User: I'd like to work through changes to a small helical binder. The starting sequences are these.
Target, an HTH merR-type domain-containing protein: MTIQQVSRLSGLSEPTLRYYEKIGLIPAVDRDRDSGHRRYHPGVVDTIRSLGCLRSTGTSVQDMRAYLGHLDEGAQGAAPLRDLFRRNAERLEREMALMEVRLRYLRLKADMWDARERGDADAERRAIEEVTDVMDAL
Starting binder: SSMSLEEYREELAEILREHNVKLSEELVKDIKKFAKVVRKDFNLSDSEVIDLIIDLFVDYADENGIEIDDEFSDFMMSLLEEIEEELEEDD

Predicted starting complex, target first:
Amino acid sequence: MTIQQVSRLSGLSEPTLRYYEKIGLIPAVDRDRDSGHRRYHPGVVDTIRSLGCLRSTGTSVQDMRAYLGHLDEGAQGAAPLRDLFRRNAERLEREMALMEVRLRYLRLKADMWDARERGDADAERRAIEEVTDVMDAL
Amino acid sequence: SSMSLEEYREELAEILREHNVKLSEELVKDIKKFAKVVRKDFNLSDSEVIDLIIDLFVDYADENGIEIDDEFSDFMMSLLEEIEEELEEDD
């Protein structure tokens, strides 16, 4: 596969793929003898797809290295891998909770301005009160 | 060109030293300028310029004891995106 095909498949940009190769997350990739372009073998592509998924969840480079290391441990890596994914799921859950508060703030502000535009003072007042409560949680 | 590749390598190292390898608008601007000059002087493809910048930054980090951690990697990925966009627009 070409770097362009791997980039589309993994969701990792071409510069990111090159960077990951340089820092050792991706093993040294074979080059086409005639063009010198990178050529990715199926086994490497599977690894890169997994790294793409991990990055999409906000998983750190350190945890990506740990993931790859534990894969090499066979059955003994199963518990560390389970714990790695649980830890990252908990982190992502906390991030989602914050994003939900941010979304509610924006929706309440929109409701406040909509009420003002249509002259509904009671609805505007209620929205202002809810905005104030949400701001304390930001 | 008026400079060799080694002279450009030394120029990049000085840029990185001046900015303490911290992402800023000024650093990004300096690296964008560097990238365009090197591409022109050596008739490089955009991908070859990106590979060169990656090699130089990582080598600089290794030589100066800068850990290649999440902060450095986030910095690199943000910078490379900016450089790629700049090179594409300049085409």
Where does the binder sit?

Expert: MerR-type proteins are DNA-binding transcription regulators. The modelled site is mostly helical, running from Glu14 to Ile23 on the target, with Arg55, Val61 and Gln62 from other helices and Ser13, Arg31, Arg38, Thr59 and Ser60 from loops. It mixes basic side chains (Arg18, Lys22, Arg38, Arg55) with greasy or aromatic ones (Pro15, Tyr19, Tyr20, Ile23). The binder covers it with its helices 3 and 4. Every structure and every outcome we discuss comes from a prediction model, not from an experiment.

User: The starting design is the baseline, then. Does combining Asp59Asn, Ser73Arg and Glu84Asp reduce the binder's affinity for the target?

Expert: In the baseline, Asp59 on helix 3 forms a salt bridge with the target's Lys22. On helix 4, Ser73 hydrogen-bonds to Tyr19 and Glu84 rests against Pro15. Yes, predicted affinity seems to decrease, by a lot, so the baseline stays. The model settles on no reliable pose, so the new contacts can't be read. One plausible factor is charge: Asp59Asn gives up the negative partner for Lys22, though the trial can't separate the three mutations.

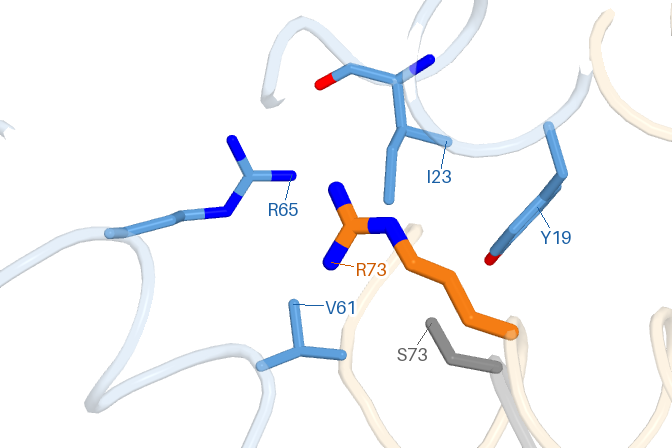
Close-up of Ser73Arg laid onto the earlier design's pose, with the old side chain gray, the new one orange and target residues Tyr19, Ile23, Val61 and Arg65 blue. Dashes in these pictures mark polar contacts in a single prediction; the text counts only contacts that most of the models share.

User: hey, Ile50Met, Asp55Asn and Leu80Ala together: good idea or bad idea for binding?

Expert: Ile50 on helix 3 and Leu80 on helix 4 both press on the target's Pro15, while Asp55 on helix 3 pairs with Lys22. Bad idea; predicted binding drops sharply and the baseline is kept. Again there is no dependable pose to inspect. Asparagine has no charge to offer Lys22, and alanine offers Pro15 less greasy surface than leucine, so either could contribute.

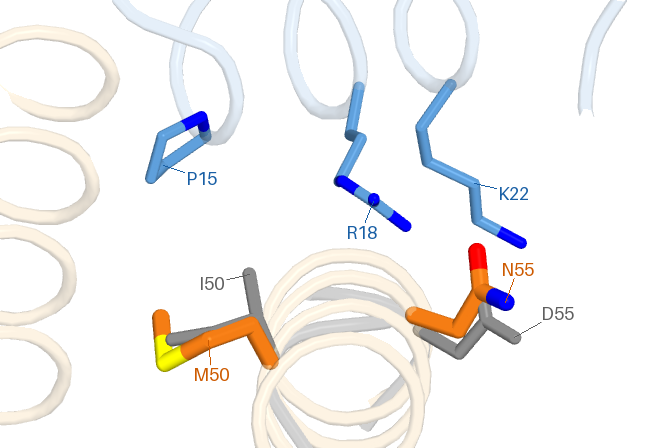
Close-up of Asp55Asn and Ile50Met laid onto the earlier design's pose, with target residues Pro15, Arg18 and Lys22.

User: Say whether Asp51Ile with Leu80Phe hurts or helps the binder's binding to the target.

Expert: Asp51, on helix 3, makes salt bridges with the target's Arg18 and Arg38, and Leu80 sits on Pro15. The pair hurts, according to the prediction, and isn't carried forward. The binder shifts to a different pose, in which Ile51 meets Tyr19 and Tyr20 and Phe80 has no steady partner. A likely reason is that isoleucine can't answer the two arginines' positive charge.

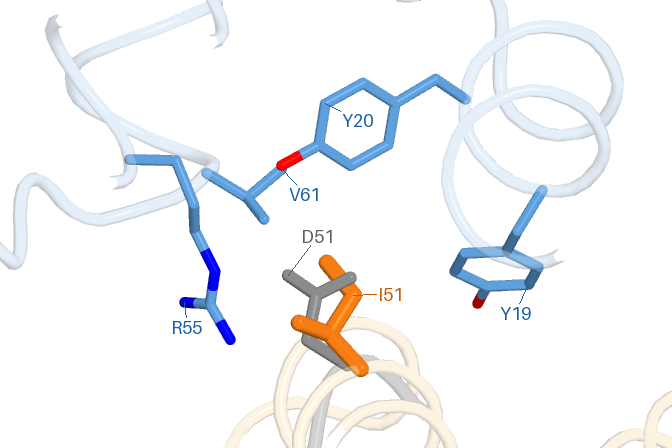
Close-up of Asp51Ile, the old binder laid onto the new pose, with target residues Tyr19, Tyr20, Arg55 and Val61.

User: Does the set Asp59His, Asp70Asn and Ser73Asn reduce the binder's affinity for the target?

Expert: The old residues are Asp59, paired with Lys22; Asp70, at the start of helix 4, which touches Ser60 and hydrogen-bonds to the backbone of Val61; and Ser73, hydrogen-bonded to Tyr19. Yes, affinity is predicted to decrease, and the baseline stands. Asn70 keeps both of its predecessor's contacts. His59 finds no steady contact, and Asn73 touches Val61 instead of Tyr19. Leu80 gains Tyr19, which evidently doesn't compensate. The lost salt bridge and hydrogen bond probably matter, in unknown proportion.

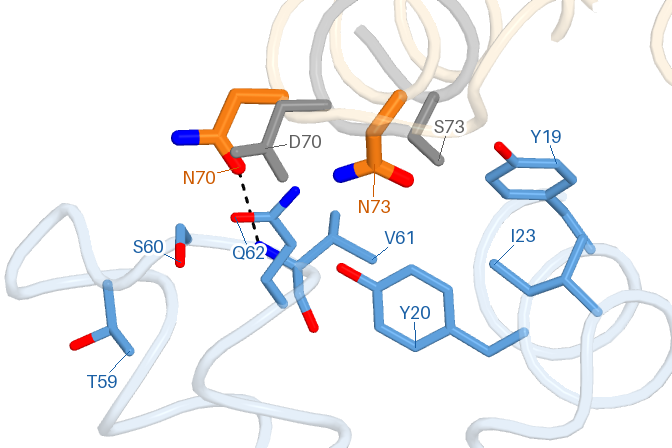
Close-up of Asp70Asn and Ser73Asn with target residues Tyr19, Tyr20, Ile23, Thr59, Ser60, Val61 and Gln62.

User: hey, Asp74Asn plus Met76Val: good idea or bad idea for binding?

Expert: Both positions are on helix 4. Asp74 has no steady contact with the target, while Met76 lies against Tyr19. Good idea, by the prediction: affinity rises, and this design becomes the baseline. Val76 still covers Tyr19, and Asn74 still touches nothing steadily. Elsewhere, Ser47 gains a hydrogen bond to Arg18 and Met77 now reaches Tyr19, but Asp59 loses its salt bridge with Lys22 and Phe72 its packing on Tyr19. With gains and losses on both sides, the contacts don't clearly explain the improvement.

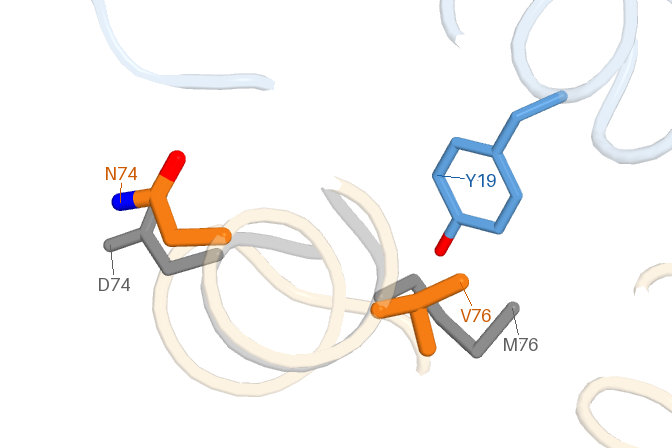
Close-up of Met76Val and Asp74Asn with target residue Tyr19.

User: Say whether Met77Ile, Glu81Asp and Glu84Gln, made together on the new baseline, hurt or help the binder's binding to the target.

Expert: All three are on helix 4. Met77 packs against Thr16, Tyr19 and Arg55; Glu81 only grazes Ser13 and Thr16; Glu84 rests on Pro15 but lies near the target's Glu14, a like charge. They help, the model predicts, and the baseline now includes them. Ile77 keeps Thr16 and Tyr19, Asp81 hydrogen-bonds to Ser13, and Gln84 stays on Pro15. Asn74 also picks up a hydrogen bond to Arg55, while Ser47 loses its bond to Arg18. Removing the negative charge near Glu14 is one likely benefit, but the trial doesn't isolate it.

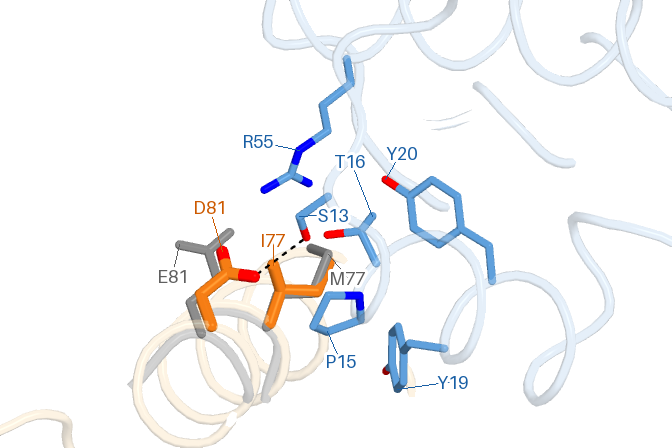
Close-up of Met77Ile and Glu81Asp with target residues Ser13, Pro15, Thr16, Tyr19, Tyr20 and Arg55.

User: Does adding Ser47Gly, Phe72Tyr and Ser78Ala reduce the binder's affinity for the target?

Expert: Ser47, on helix 3, has only a marginal contact with Arg18. On helix 4, Phe72 has an equally faint one with Tyr19, and Ser78 has none. No, predicted affinity seems to increase, and the three mutations join the baseline. Gly47 now hydrogen-bonds to Arg18 through its own backbone. Tyr72 touches Tyr19 as lightly as before, and Ala78 stays out of contact. The Arg18 bond is the one visible gain, so it may be part of the reason.

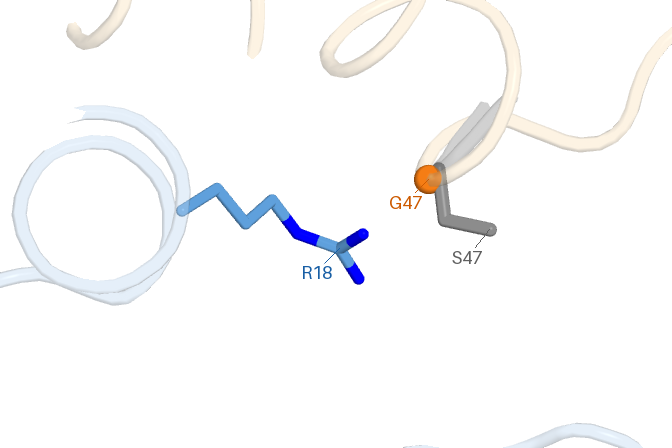
Close-up of Ser47Gly with target residue Arg18.

User: hey, Tyr72Leu, Val76Gly and Ile77Lys: good idea or bad idea for binding?

Expert: All three residues face the target's Tyr19, Val76 and Ile77 firmly and Tyr72 only lightly. Bad idea; binding is predicted to drop steeply, and the baseline doesn't change. No trustworthy pose emerges. Glycine has no side chain to cover Tyr19, and lysine puts a charge where a greasy residue sat, so a weakened nonpolar patch is a reasonable inference.

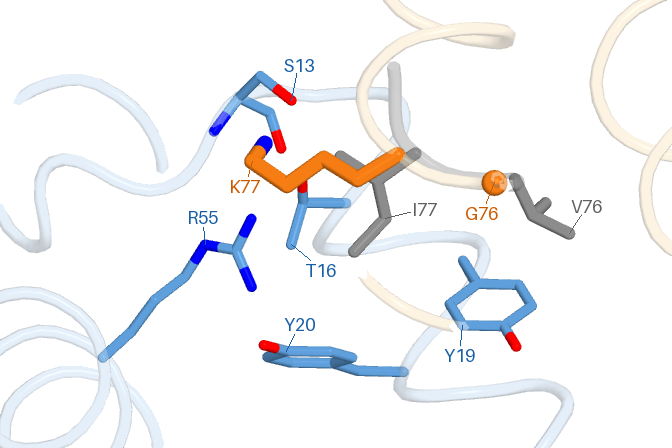
Close-up of Ile77Lys and Val76Gly laid onto the earlier design's pose, with target residues Ser13, Thr16, Tyr19, Tyr20 and Arg55.

User: Say whether Glu25Lys with Ser73His hurts or helps the binder's binding to the target.

Expert: Glu25, on helix 2, has no steady contact with the target; Ser73 hydrogen-bonds to Tyr19 and packs on it. The pair hurts in the prediction, so the baseline holds. Lys25 still touches nothing steadily. His73 covers Tyr19, Tyr20 and Val61 and hydrogen-bonds to Tyr20, but the bond to Tyr19 is gone. More contacts don't mean a better design here; perhaps the bulkier histidine suits this spot less well than serine.

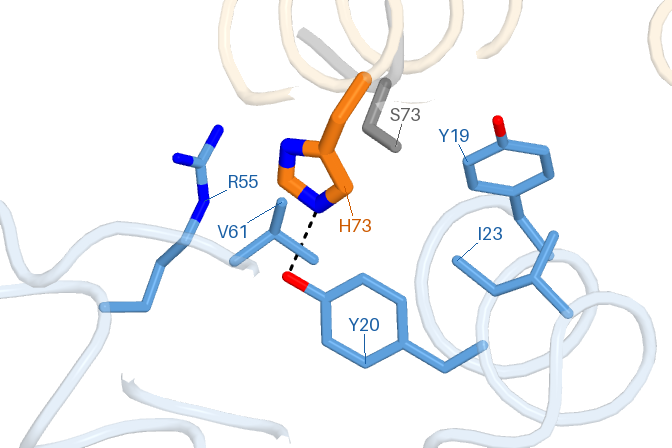
Close-up of Ser73His with target residues Tyr19, Tyr20, Ile23, Arg55 and Val61.

User: Does the combination Ile50Asp, Asp51Val and Tyr72Phe reduce the binder's affinity for the target?

Expert: Ile50 packs on Pro15 and Arg18, Asp51 holds salt bridges with Arg18 and Arg38, and Tyr72 brushes Tyr19. Yes, affinity is predicted to decrease, and by a large margin; the baseline remains. Asp50 gains a salt bridge with Arg18 and still touches Pro15, but Val51 barely meets either arginine. Phe72 touches Tyr19 as weakly as tyrosine did, and Gly47 loses its backbone bond to Arg18. Moving the acid one position along apparently doesn't replace an acid at 51, which had served two arginines.

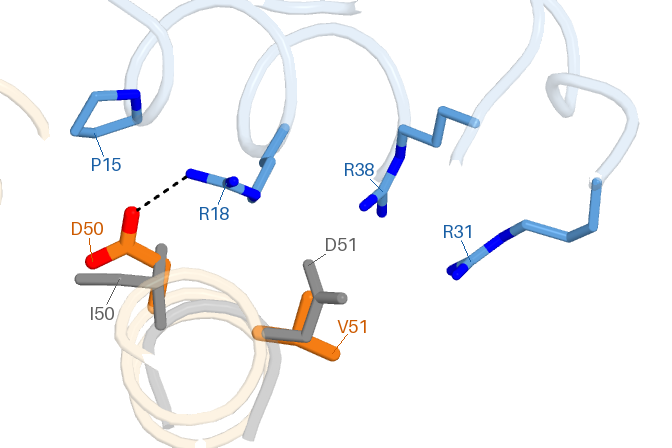
Close-up of Ile50Asp and Asp51Val with target residues Pro15, Arg18, Arg31 and Arg38.

User: hey, Asp69Ser, Asn74Val and Leu80Val: good idea or bad idea for binding?

Expert: Asp69, in the loop before helix 4, just grazes Gln62. Asn74 hydrogen-bonds to Arg55, and Leu80 packs on Pro15. Bad idea; predicted binding falls heavily, and the baseline is unchanged. Ser69 and Val74 have no steady contacts, while Val80 stays on Pro15 and Asp51 adds packing on Arg18. Valine's nonpolar side chain can't hydrogen-bond to Arg55, which may account for some of the loss.

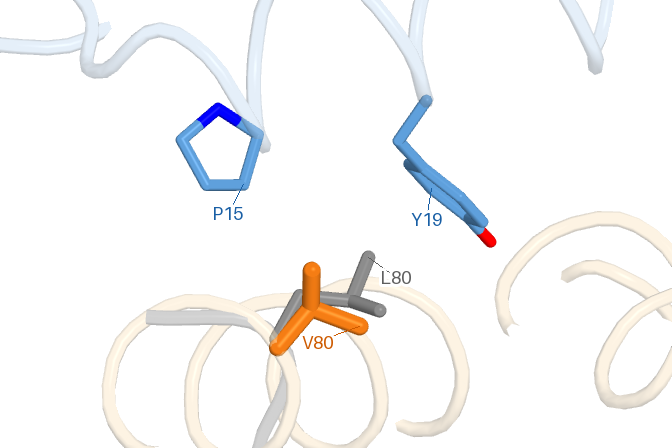
Close-up of Leu80Val with target residues Pro15 and Tyr19.

User: Say whether Gly47Glu, Ile54Val and Asp70Tyr hurt or help the binder's binding to the target.

Expert: Gly47 bonds to Arg18 through its backbone. Ile54, on helix 3, packs on Arg18, Tyr19 and Lys22, and Asp70 touches Ser60 and bonds to Val61's backbone. Together the mutations hurt badly in the prediction, and the baseline is kept. Glu47 packs on Arg18, Val54 loses Arg18 but keeps Tyr19 and Lys22, and Tyr70 stays on Ser60 with a backbone bond to Gln62. Ile77 also gains Arg55. Valine's smaller side chain may explain the reduced contact at 54, but not necessarily the whole drop.

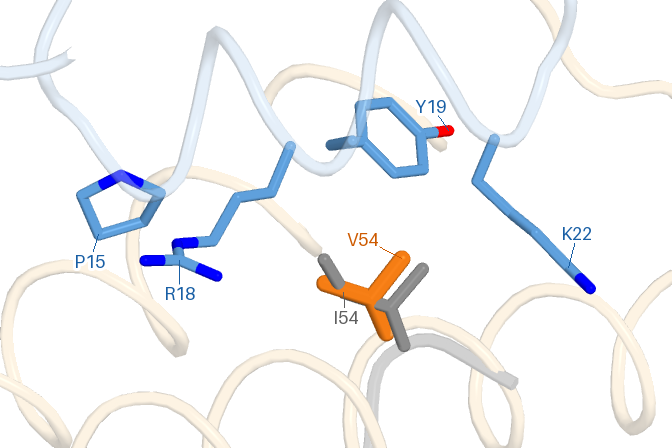
Close-up of Ile54Val with target residues Pro15, Arg18, Tyr19 and Lys22.

User: Does making Gly47Ile, Tyr72Ala and Val76Ala reduce the binder's affinity for the target?

Expert: Gly47 has its backbone bond to Arg18, Tyr72 a faint touch on Tyr19, and Val76 solid packing on Tyr19. Yes, affinity seems to decrease greatly in the model, leaving the baseline in place. Ile47 packs on Arg18 without the hydrogen bond, and both alanines still reach Tyr19, at 72 only lightly. Phe57 gains Tyr19 and Ile77 gains Arg55, but Ile50 loses Arg18. The smaller alanines probably cover Tyr19 less fully, though the contacts alone don't account for so large a drop.

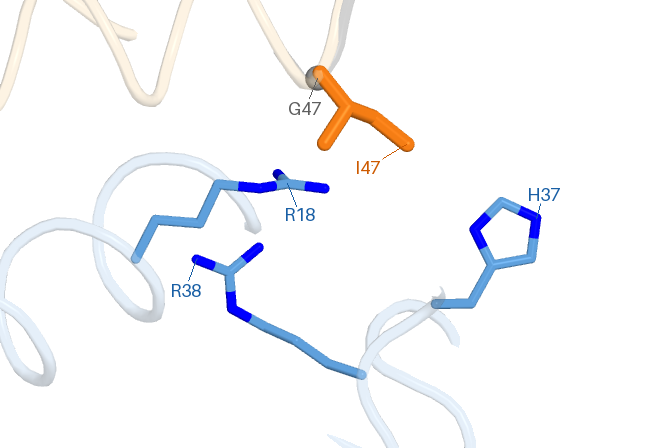
Close-up of Gly47Ile with target residues Arg18, His37 and Arg38.

User: hey, Gly47Gln, Ile54Gln and Asp70Leu: good idea or bad idea for binding?

Expert: These are the same three baseline residues as before the Gly47Glu set: Gly47 on Arg18, Ile54 across Arg18, Tyr19 and Lys22, and Asp70 at Ser60 and Val61. Bad idea; binding is expected to drop severely, and the baseline survives. The model gives no reliable pose. Glutamine is polar where Ile54 was greasy, and leucine can't make Asp70's side-chain hydrogen bond, so both changes are suspects.

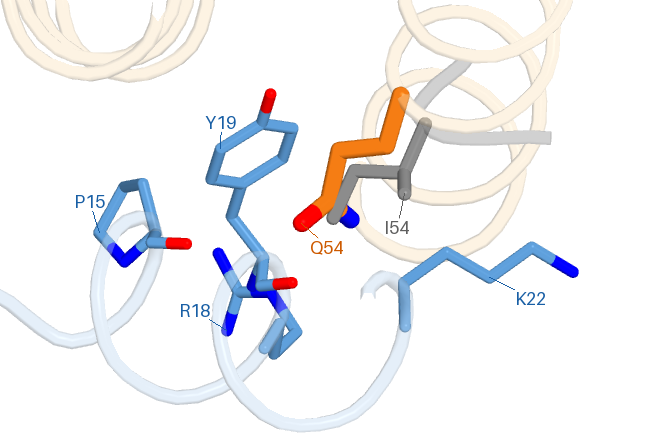
Close-up of Ile54Gln with target residues Pro15, Arg18, Tyr19 and Lys22.

User: Say whether Val58Arg, Ile68Met and Leu80Phe hurt or help the binder's binding to the target.

Expert: Val58, on helix 3, packs on Lys22; Ile68, in the loop before helix 4, packs on Ile23; Leu80 packs on Pro15. They hurt, with a large predicted loss, and aren't carried forward. No dependable pose is available. Val58Arg sets a positive charge beside Lys22, so repulsion is a likely contributor.

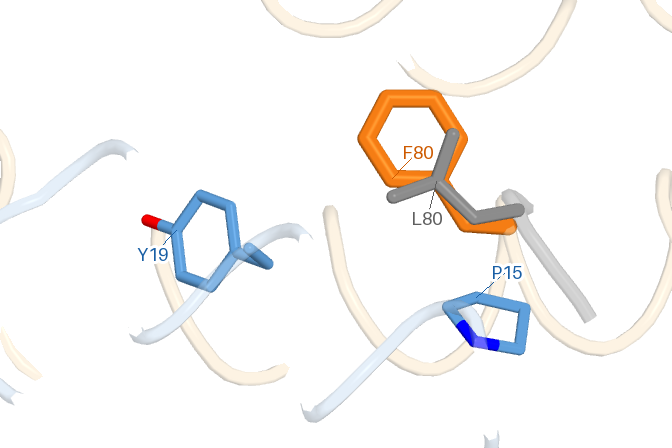
Close-up of Leu80Phe with target residues Pro15 and Tyr19.

User: Does the trio Val58Tyr, Asp69Ser and Tyr72Arg reduce the binder's affinity for the target?

Expert: Val58 packs on Lys22, Asp69 grazes Gln62, and Tyr72 lightly touches Tyr19. Yes, affinity is predicted to decrease substantially, and the baseline stays. Tyr58 still packs on Lys22, Ser69 and Arg72 have no steady contacts, and Ile77 gains Arg55. The weak contacts lost at 69 and 72 seem too small to explain the size of the drop.

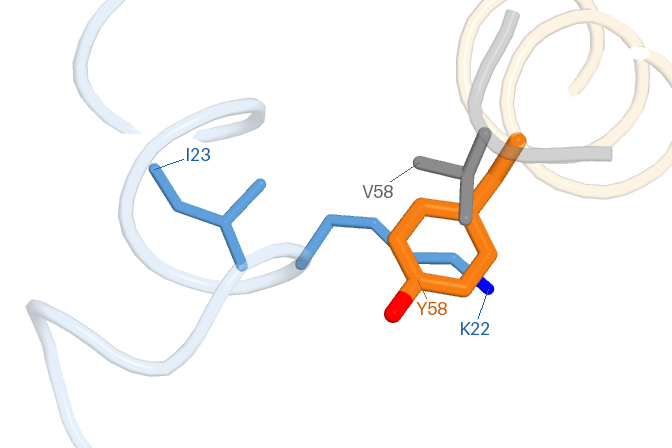
Close-up of Val58Tyr with target residues Lys22 and Ile23.

User: Which design is best overall, then?

Expert: The baseline set by Ser47Gly, Phe72Tyr and Ser78Ala, which also carries Asp74Asn, Met76Val, Met77Ile, Glu81Asp and Glu84Gln. It is predicted to bind far better than the starting design, with a confidently modelled interface.
Best design: SSMSLEEYREELAEILREHNVKLSEELVKDIKKFAKVVRKDFNLSDGEVIDLIIDLFVDYADENGIEIDDEYSNFVIALLDEIQEELEEDD

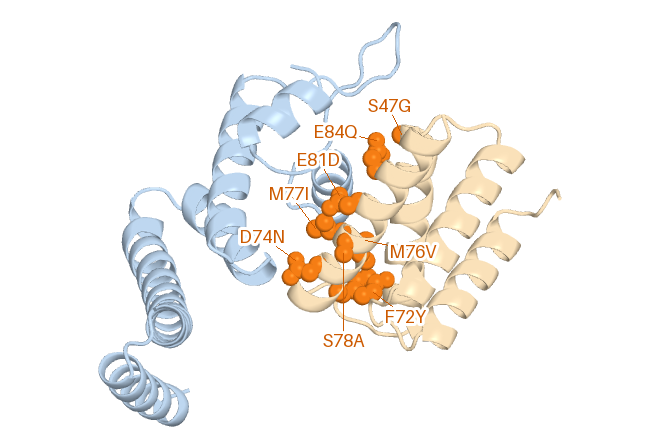
The whole final complex, with the target pale blue, the binder pale orange and side chains that differ from the start shown as orange spheres.

User: So what does this target want from a binder?

Expert: The predictions favor acids on helix 3 facing the basic residues: Asp51 for Arg18 and Arg38, and Asp55 for Lys22. Both trials that put a greasy residue at 51 do worse. Between those acids, nonpolar side chains do the packing: Ile50 on Pro15 and Arg18, Ile54 on Arg18, Tyr19 and Lys22, and Val58 on Lys22. Position 47 appears to suit glycine, whose backbone bonds to Arg18; glutamate, isoleucine and glutamine there all appear in losing sets.

On helix 4, the model favors Val76 and Ile77 against Tyr19, and Leu80 against Pro15. Glycine or alanine at 76, lysine at 77, and alanine, phenylalanine or valine at 80 all come with losses. Ser73 looks best left small and bonded to Tyr19, since arginine, asparagine and histidine each accompany a decline. Asp70 bonds to Val61's backbone, Asn74 to Arg55 and Asp81 to Ser13, so polar side chains fit there, while uncharged Gln84 sits on Pro15 near Glu14. In the loop, Ile68 covers Ile23.

What to avoid, then, is positive charge beside Lys22, greasy residues in place of the acid at 51, and shrinking the side chains that cover Tyr19. Every trial combined mutations, so these are patterns across sets, not proven effects of single residues, and whether any of these designs really binds is still unknown.